The target was a PTS EIIA type-2 domain-containing protein from Spirochaetales.

Target sequence: MINFETILKPSCAAVRVAAANKDEALEATVRLLASGGKVSDPAKLLEDIRAREKLSSTGIGEGVAVPHALCEAIPETVLAVLRLAEPVDFGAIDGSPVDLIFMMAGPRGETTLHLKLLSKLARLLHDEEFRKAARAAPDGDALARLLFERD

Starting minibinder: MTLREIKDAEIEAARNAKTPEEAYMILDGFLFFMLHQYKLARAKIRRIRAKGGKSANDKKEIKRLAEIAEEAAGYFFFLSGDIVDEIAKQFD

The predicted pose of the binder on its target:
């Protein structure tokens, strides 16, 4: 079983990140993900994330979004976790603005792993106590540890 | 169609996919559809409670919506299990 600790480097978790809108939030999250050293082409990743987001918003409600893509520029599945300083409109189904972003990217050949991790994230983000803890996390390291504790 | 009928139809469509990428797209869509159904049911419950929510009809509707929400949540957990592996084996 693949755990969050396998795909999330603590340096790819951040809090109080500034973004004025959805596009800036996605750009900031791609930069955070790329800082882990596994994204050879951040512009291509952002393009693929936007393409998936256009099909339907990944804002799943309660201020949470899961932007994701299978992308050729990604050699292995990776995750970034970001809390915005101020929520932004994401087109989420419940109308809530988003401040918690879980961005996952992986190579096209890892479809099974990607789906399993998306399902695991969706279940975790359904948990109100987890969302409250994520919003209270003092820094990126604390935010990452919250995911690792739920492995 | 019920959520169960939709779940069965989408899983069958994924089993009949011709490529792993096609199965992925179907299952990704299924996951977010069930998250949508969950959130929609929860929003309806909140709306009923905001208007009082205490009549016998209100309580019956809240129970019905809660059952839909729980079923939808179960289905997006469903993809973390063996079904994704079973579907992937057809491409080995």
């Amino acid at each position: 079983m693949i755990n969050f600790e396998t795909i999330l480097k603590p340096s790819c978790a951040a809090v109080r990140v500034a973004a004025a809108n959805k596009d800036e939030a996605l750009e900031a999250t791609v930069r955070l993900l790329a800082s882990g050293g596994k994204v050879s082409d951040p512009a291509k990743l952002l393009e693929d994330i936007r393409a998936r987001e256009k099909l339907s918003s990944t804002g799943i409600g309660e201020g949470v979004a899961v932007p994701h893509a299978l992308c050729e520029a990604i050699p292995e599945t990776v995750l970034a976790v970001l809390r915005l300083a101020e929520p932004v409109d994401f087109g989420a189904i419940d109308g809530s603005p988003v401040d918690l972003i879980f961005m996952m990217a992986g190579p096209r050949g890892e479809t099974t792993l990607h789906l399993k991790l998306l399902s695991k994230l969706a279940r975790l983000l359904h948990d109100e106590e987890f969302r409250k803890a994520a919003r209270a996390a003092p820094d990126g390291d604390a935010l990452a540890r919250l995911l690792f504790e739920r492995d | 169609m019920t959520l169960r009928e939709i779940k069965d139809a989408e899983i069958e469509a994924a089993r009949n996919a011709k490529t792993p990428e096609e199965a992925y797209m179907i299952l990704d869509g299924f996951l977010f559809f069930m998250l949508h159904q969950y959130k929609l049911a929860r929003a309806k419950i909140r709306r009923i409670r905001a208007k009082g929510g205490k009549s016998a009809n209100d309580k019956k509707e809240i129970k019905r919506l809660a059952e839909i929400a729980e079923e939808a949540a179960g289905y997006f957990f469903f993809l973390s299990g063996d079904i994704v592996d079973e579907i992937a084996k057809q491409f080995d």

All structures and binding outcomes below were computed rather than measured.

## Step 1: Asp85 to Ser

Asp85, in the binder's fourth helix, formed a salt bridge with target Lys116. Changing it to Ser was predicted to impair binding relative to the reference (the best design so far, here the starting one). Ser still hydrogen-bonded to Lys116, but a neutral hydroxyl was probably a poorer partner for lysine than a carboxylate. The salt bridge from binder Arg46 to target Glu62 also disappeared.

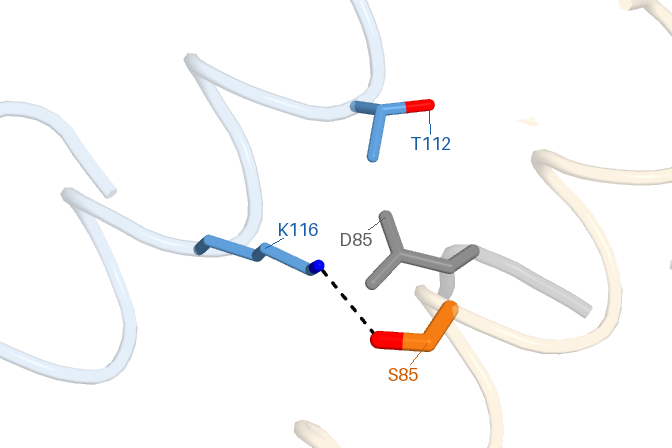
Asp85 to Ser, with the old side chain in gray, the new one in orange, and target Thr112 and Lys116 in blue. These views use one predicted model apiece and draw its polar contacts as dashes; the description keeps to bonds found in a majority of the models.

## Step 2: Asp85 to Gln

The same partner of target Lys116 became Gln, a longer, neutral amide. This was computed to be strongly unfavorable. Gln only grazed the lysine, and binder Leu35 and Phe76 lost their respective contacts with target Ala122 and Ser119. Both mutations at position 85 suggested that its negative charge mattered.

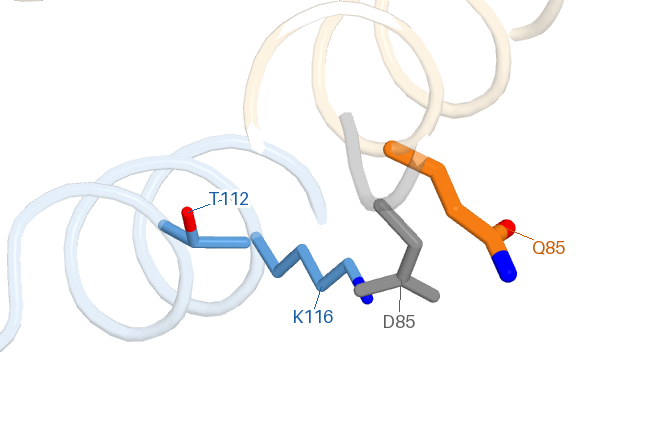
Asp85 to Gln beside target Thr112 and Lys116.

## Step 3: Leu27 to Phe

Leu27, in binder helix 2, rested against target Leu115. Phe here was predicted to diminish binding sharply. The ring still met Leu115, and binder Glu21 gained a salt bridge to target Arg108, but the same Leu35 and Phe76 contacts were lost as in step 2. The extra bulk may have shifted how the binder sat.

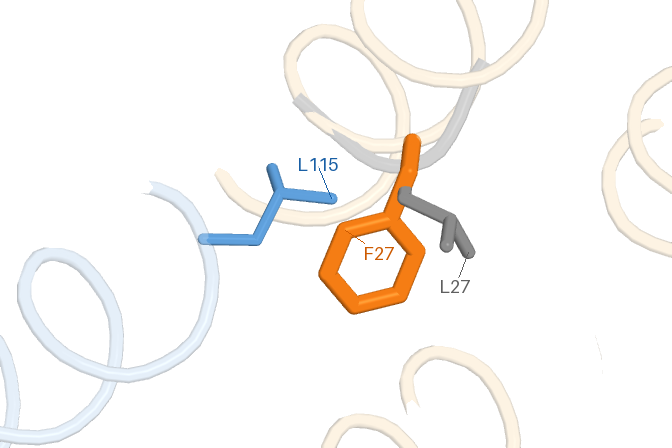
Leu27 to Phe next to target Leu115.

## Step 4: Phe32 to Tyr

Binder Phe32, also in helix 2, lay against target Thr58, Ile60 and His68. Adding a hydroxyl to make Tyr was predicted to destabilize the complex greatly. Tyr kept those neighbors and reached target Val66, while binder Arg46 lost its salt bridge. One possible cost was burying a polar group among largely nonpolar side chains.

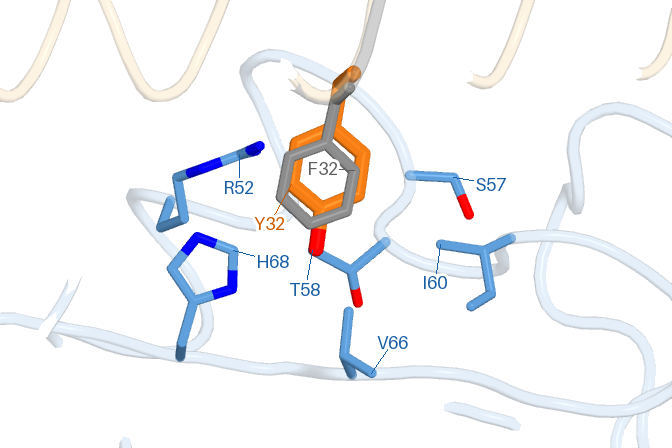
Phe32 to Tyr among target Thr58, Ile60, Val66 and His68.

## Step 5: His36 to Phe

His36 in binder helix 2 leaned on Ile93 in a target loop. With Phe in its place, predicted binding was essentially unchanged, and the reference kept His. Phe made the same contact, so either ring appeared adequate against this hydrophobic residue, although the salt bridge from binder Arg46 was lost.

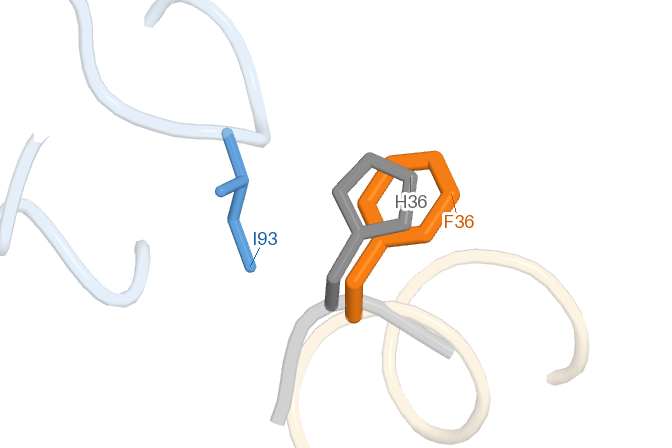
His36 to Phe beside target Ile93.

## Step 6: Tyr24 to Trp

Tyr24 in binder helix 2 nestled among target Leu70, Thr111, His114 and Leu115, with a hydrogen bond to His114. Trp was predicted to impair binding severely. It touched the same residues plus target His68, but without the hydrogen bond. The fused ring was probably too large to sit comfortably there.

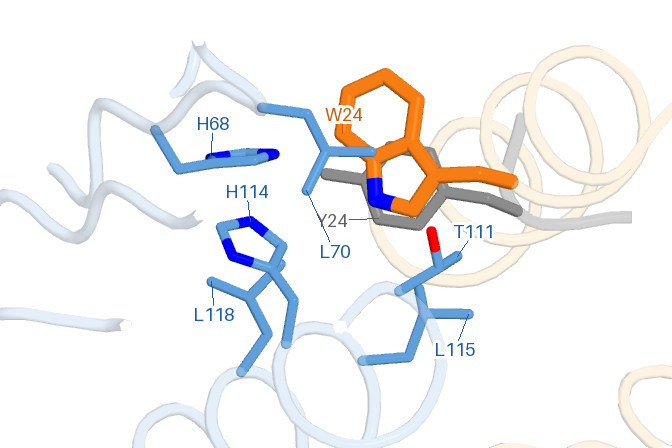
Tyr24 to Trp amid target His68, Leu70, Thr111, His114 and Leu115.

## Step 7: Tyr24 to Phe

This mutation removed only the hydroxyl from binder Tyr24, the hydrogen-bond partner of target His114. It was computed to be unfavorable. Phe retained the surrounding packing but not the bond, and several contacts elsewhere rearranged. The site seemed to prefer a ring with some polarity.

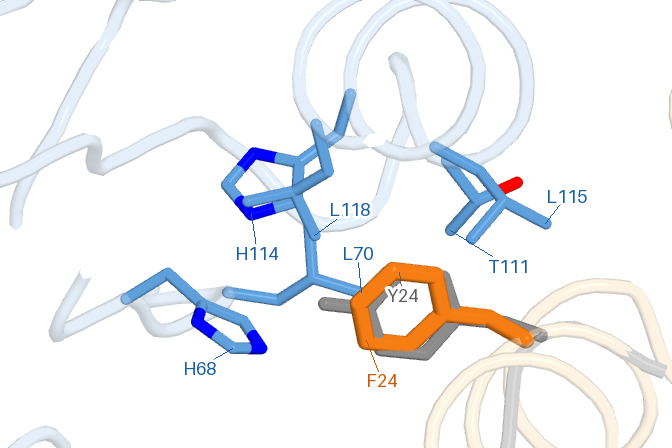
Tyr24 to Phe with target Leu70, Thr111, His114 and Leu115.

## Step 8: Leu27 to Asp

Binder Leu27, the hydrophobic neighbor of target Leu115, was replaced by the shorter, charged Asp. The mutation was predicted to diminish binding. Asp still reached Leu115, while binder Ser80 gained a hydrogen bond to target Ser119 and binder Arg46 lost its salt bridge. A carboxylate presumably suited this greasy surface poorly, though it cost less than Phe had.

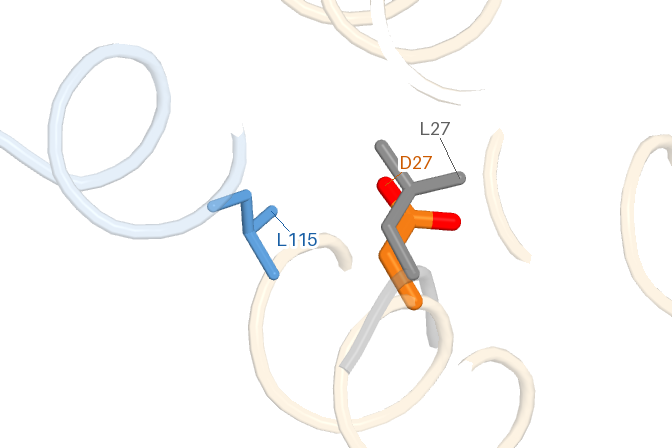
Leu27 to Asp next to target Leu115.

## Step 9: Leu31 to Asp

Leu31 in binder helix 2 pressed against Leu118 and Ser119 on a target helix. Asp at this position was computed to be highly unfavorable. It made no lasting contact with the target, and binder Tyr38 lost its hydrogen bond to target His126. Lost hydrophobic packing and the cost of desolvating a charge were the likely causes.

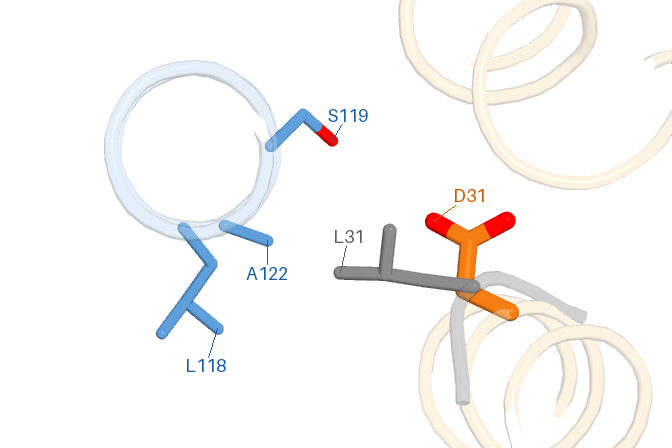
Leu31 to Asp facing target Leu118, Ser119 and Ala122.

## Step 10: Tyr38 to Ser

Tyr38 in binder helix 2 lay against target His126 and hydrogen-bonded to it. Shrinking it to Ser was predicted to improve binding, and this variant became the reference. Ser hardly reached His126, but binder Lys39 took up a hydrogen bond to it and traded contact with target Ile93 for Glu62. Binder Leu35 also gained contact with target Ile60. Removing the ring may have let its neighbors settle more favorably.

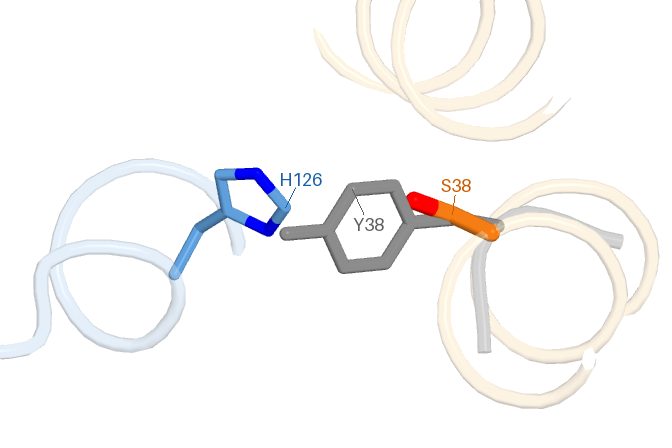
Tyr38 to Ser near target His126.

## Step 11: Phe76 to Ala

In the new reference, Phe76 of binder helix 3 contacted target Ala122 and His126 and made a backbone hydrogen bond with Ser119. Trimming it to Ala was predicted to stabilize the complex, so it was carried forward with Ser38. The backbone bond survived, and binder Phe77 picked up the Ala122 contact, although binder Lys39 and Arg42 lost interactions with His126. Two adjacent phenylalanines may have crowded this target helix.

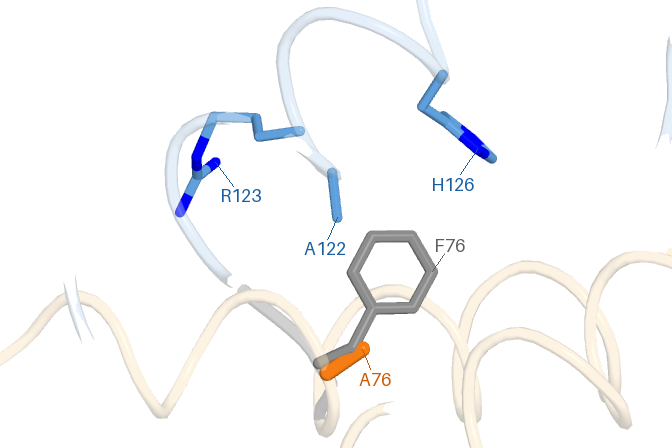
Phe76 to Ala opposite target Ala122, Arg123 and His126.

## Step 12: Leu79 to Tyr

Leu79 in binder helix 3 only brushed target Leu115, Lys116 and Ser119. Mutating it to Tyr was predicted to impair binding, so Leu stayed. Tyr found no steady partner on the target, binder Ser80 lost its packing and backbone hydrogen bond with Ser119, and binder Lys39 lost a salt bridge to target Glu62. The larger ring perhaps disturbed the seating of helix 3.

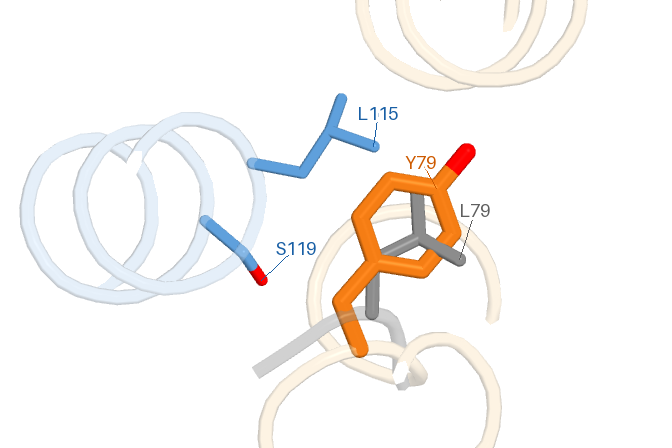
Leu79 to Tyr near target Leu115 and Ser119.

## Step 13: Lys39 to Ala

Lys39 in binder helix 2 ran along target loop residues Ile60, Gly61 and Glu62, pairing with Glu62 but also lying near the positive target Arg131. Ala was predicted to boost binding and joined Ser38 and Ala76 in the reference. It made little contact itself. However, binder His36 gained a hydrogen bond to the backbone of target Gly59, and binder Arg42 and Ala43 met target His126 and Asp94, respectively. Relief from repulsion and a closer fit plausibly outweighed the lost salt bridge.

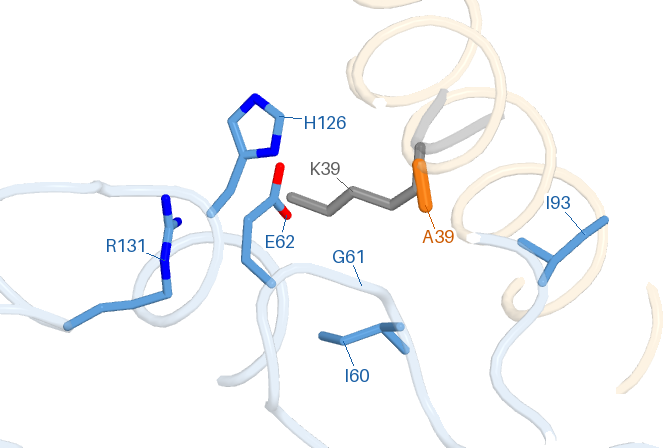
Lys39 to Ala with target Ile60, Gly61, Glu62 and Arg131.

## Step 14: Tyr24 to His

Binder Tyr24, still set among target Leu70, Thr111, His114 and Leu115, became His. The mutation was computed to be roughly neutral, and the reference kept Tyr. His lost both the packing and the hydrogen bond with His114 but held the other contacts. That bond therefore seemed dispensable, at least in this background, when a compact, polar ring filled the site.

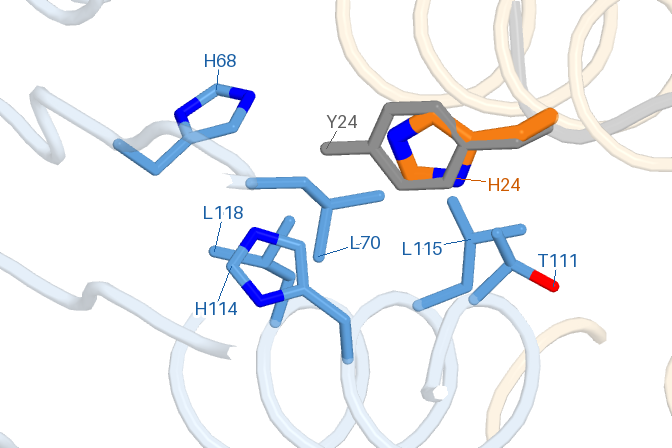
Tyr24 to His among target Leu70, Thr111, His114 and Leu115.

## Step 15: Leu35 to Phe

Leu35 in binder helix 2 spanned target Ile60 and Ala122. Phe was predicted to destabilize the complex and was not kept. It touched the same pair, and binder Ala73 gained contact with target His126, but binder Phe77 and Asp85 lost packing against target Ala122 and Lys116, respectively. The ring may have nudged Phe77 aside.

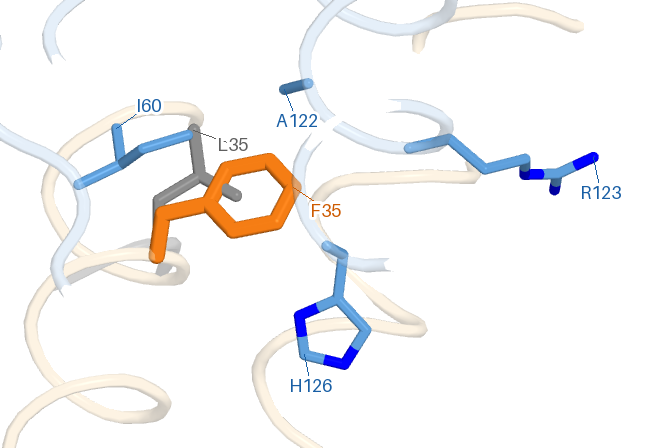
Leu35 to Phe with target Ile60, Ala122, Arg123 and His126.

## What the predictions favored

The best design in the series combined Tyr38 to Ser, Lys39 to Ala and Phe76 to Ala. Together they were predicted to improve binding greatly over the start, and the interface was modelled with confidence.

Final sequence: MTLREIKDAEIEAARNAKTPEEAYMILDGFLFFMLHQSALARAKIRRIRAKGGKSANDKKEIKRLAEIAEEAAGYAFFLSGDIVDEIAKQFD

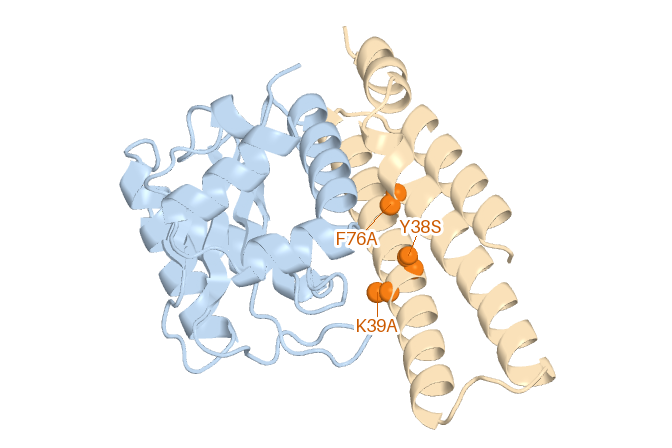
The final complex, with the target in pale blue, the binder in pale orange and the mutated side chains as orange spheres.

The predictions favored a closely fitted, mostly hydrophobic face on binder helix 2. Leucines at 27, 31 and 35 covered target Leu115, Leu118, Ala122 and Ile60, and Phe32 sat by target Ile60, Val66 and His68. Binder position 24 did best with a polar single ring, Tyr or His, while position 36 accepted His or Phe.

Around that face, the models favored complementary charge, most clearly binder Asp85 opposite target Lys116. Binder Asp28 paired with target Arg52, and binder Arg42 and Arg46 with target Glu62, though these positions were never varied. Neither were binder Phe77, Ser80 and Val84, which lined the helical stretch from target Thr112 to His126.

Small side chains were preferred at binder positions 38, 39 and 76, near target His126, even at the expense of direct contacts. The predictions argued against extra bulk at 24, 27, 35 and 79, a carboxylate at 27 or 31, a ring hydroxyl at 32, and a neutral residue at 85.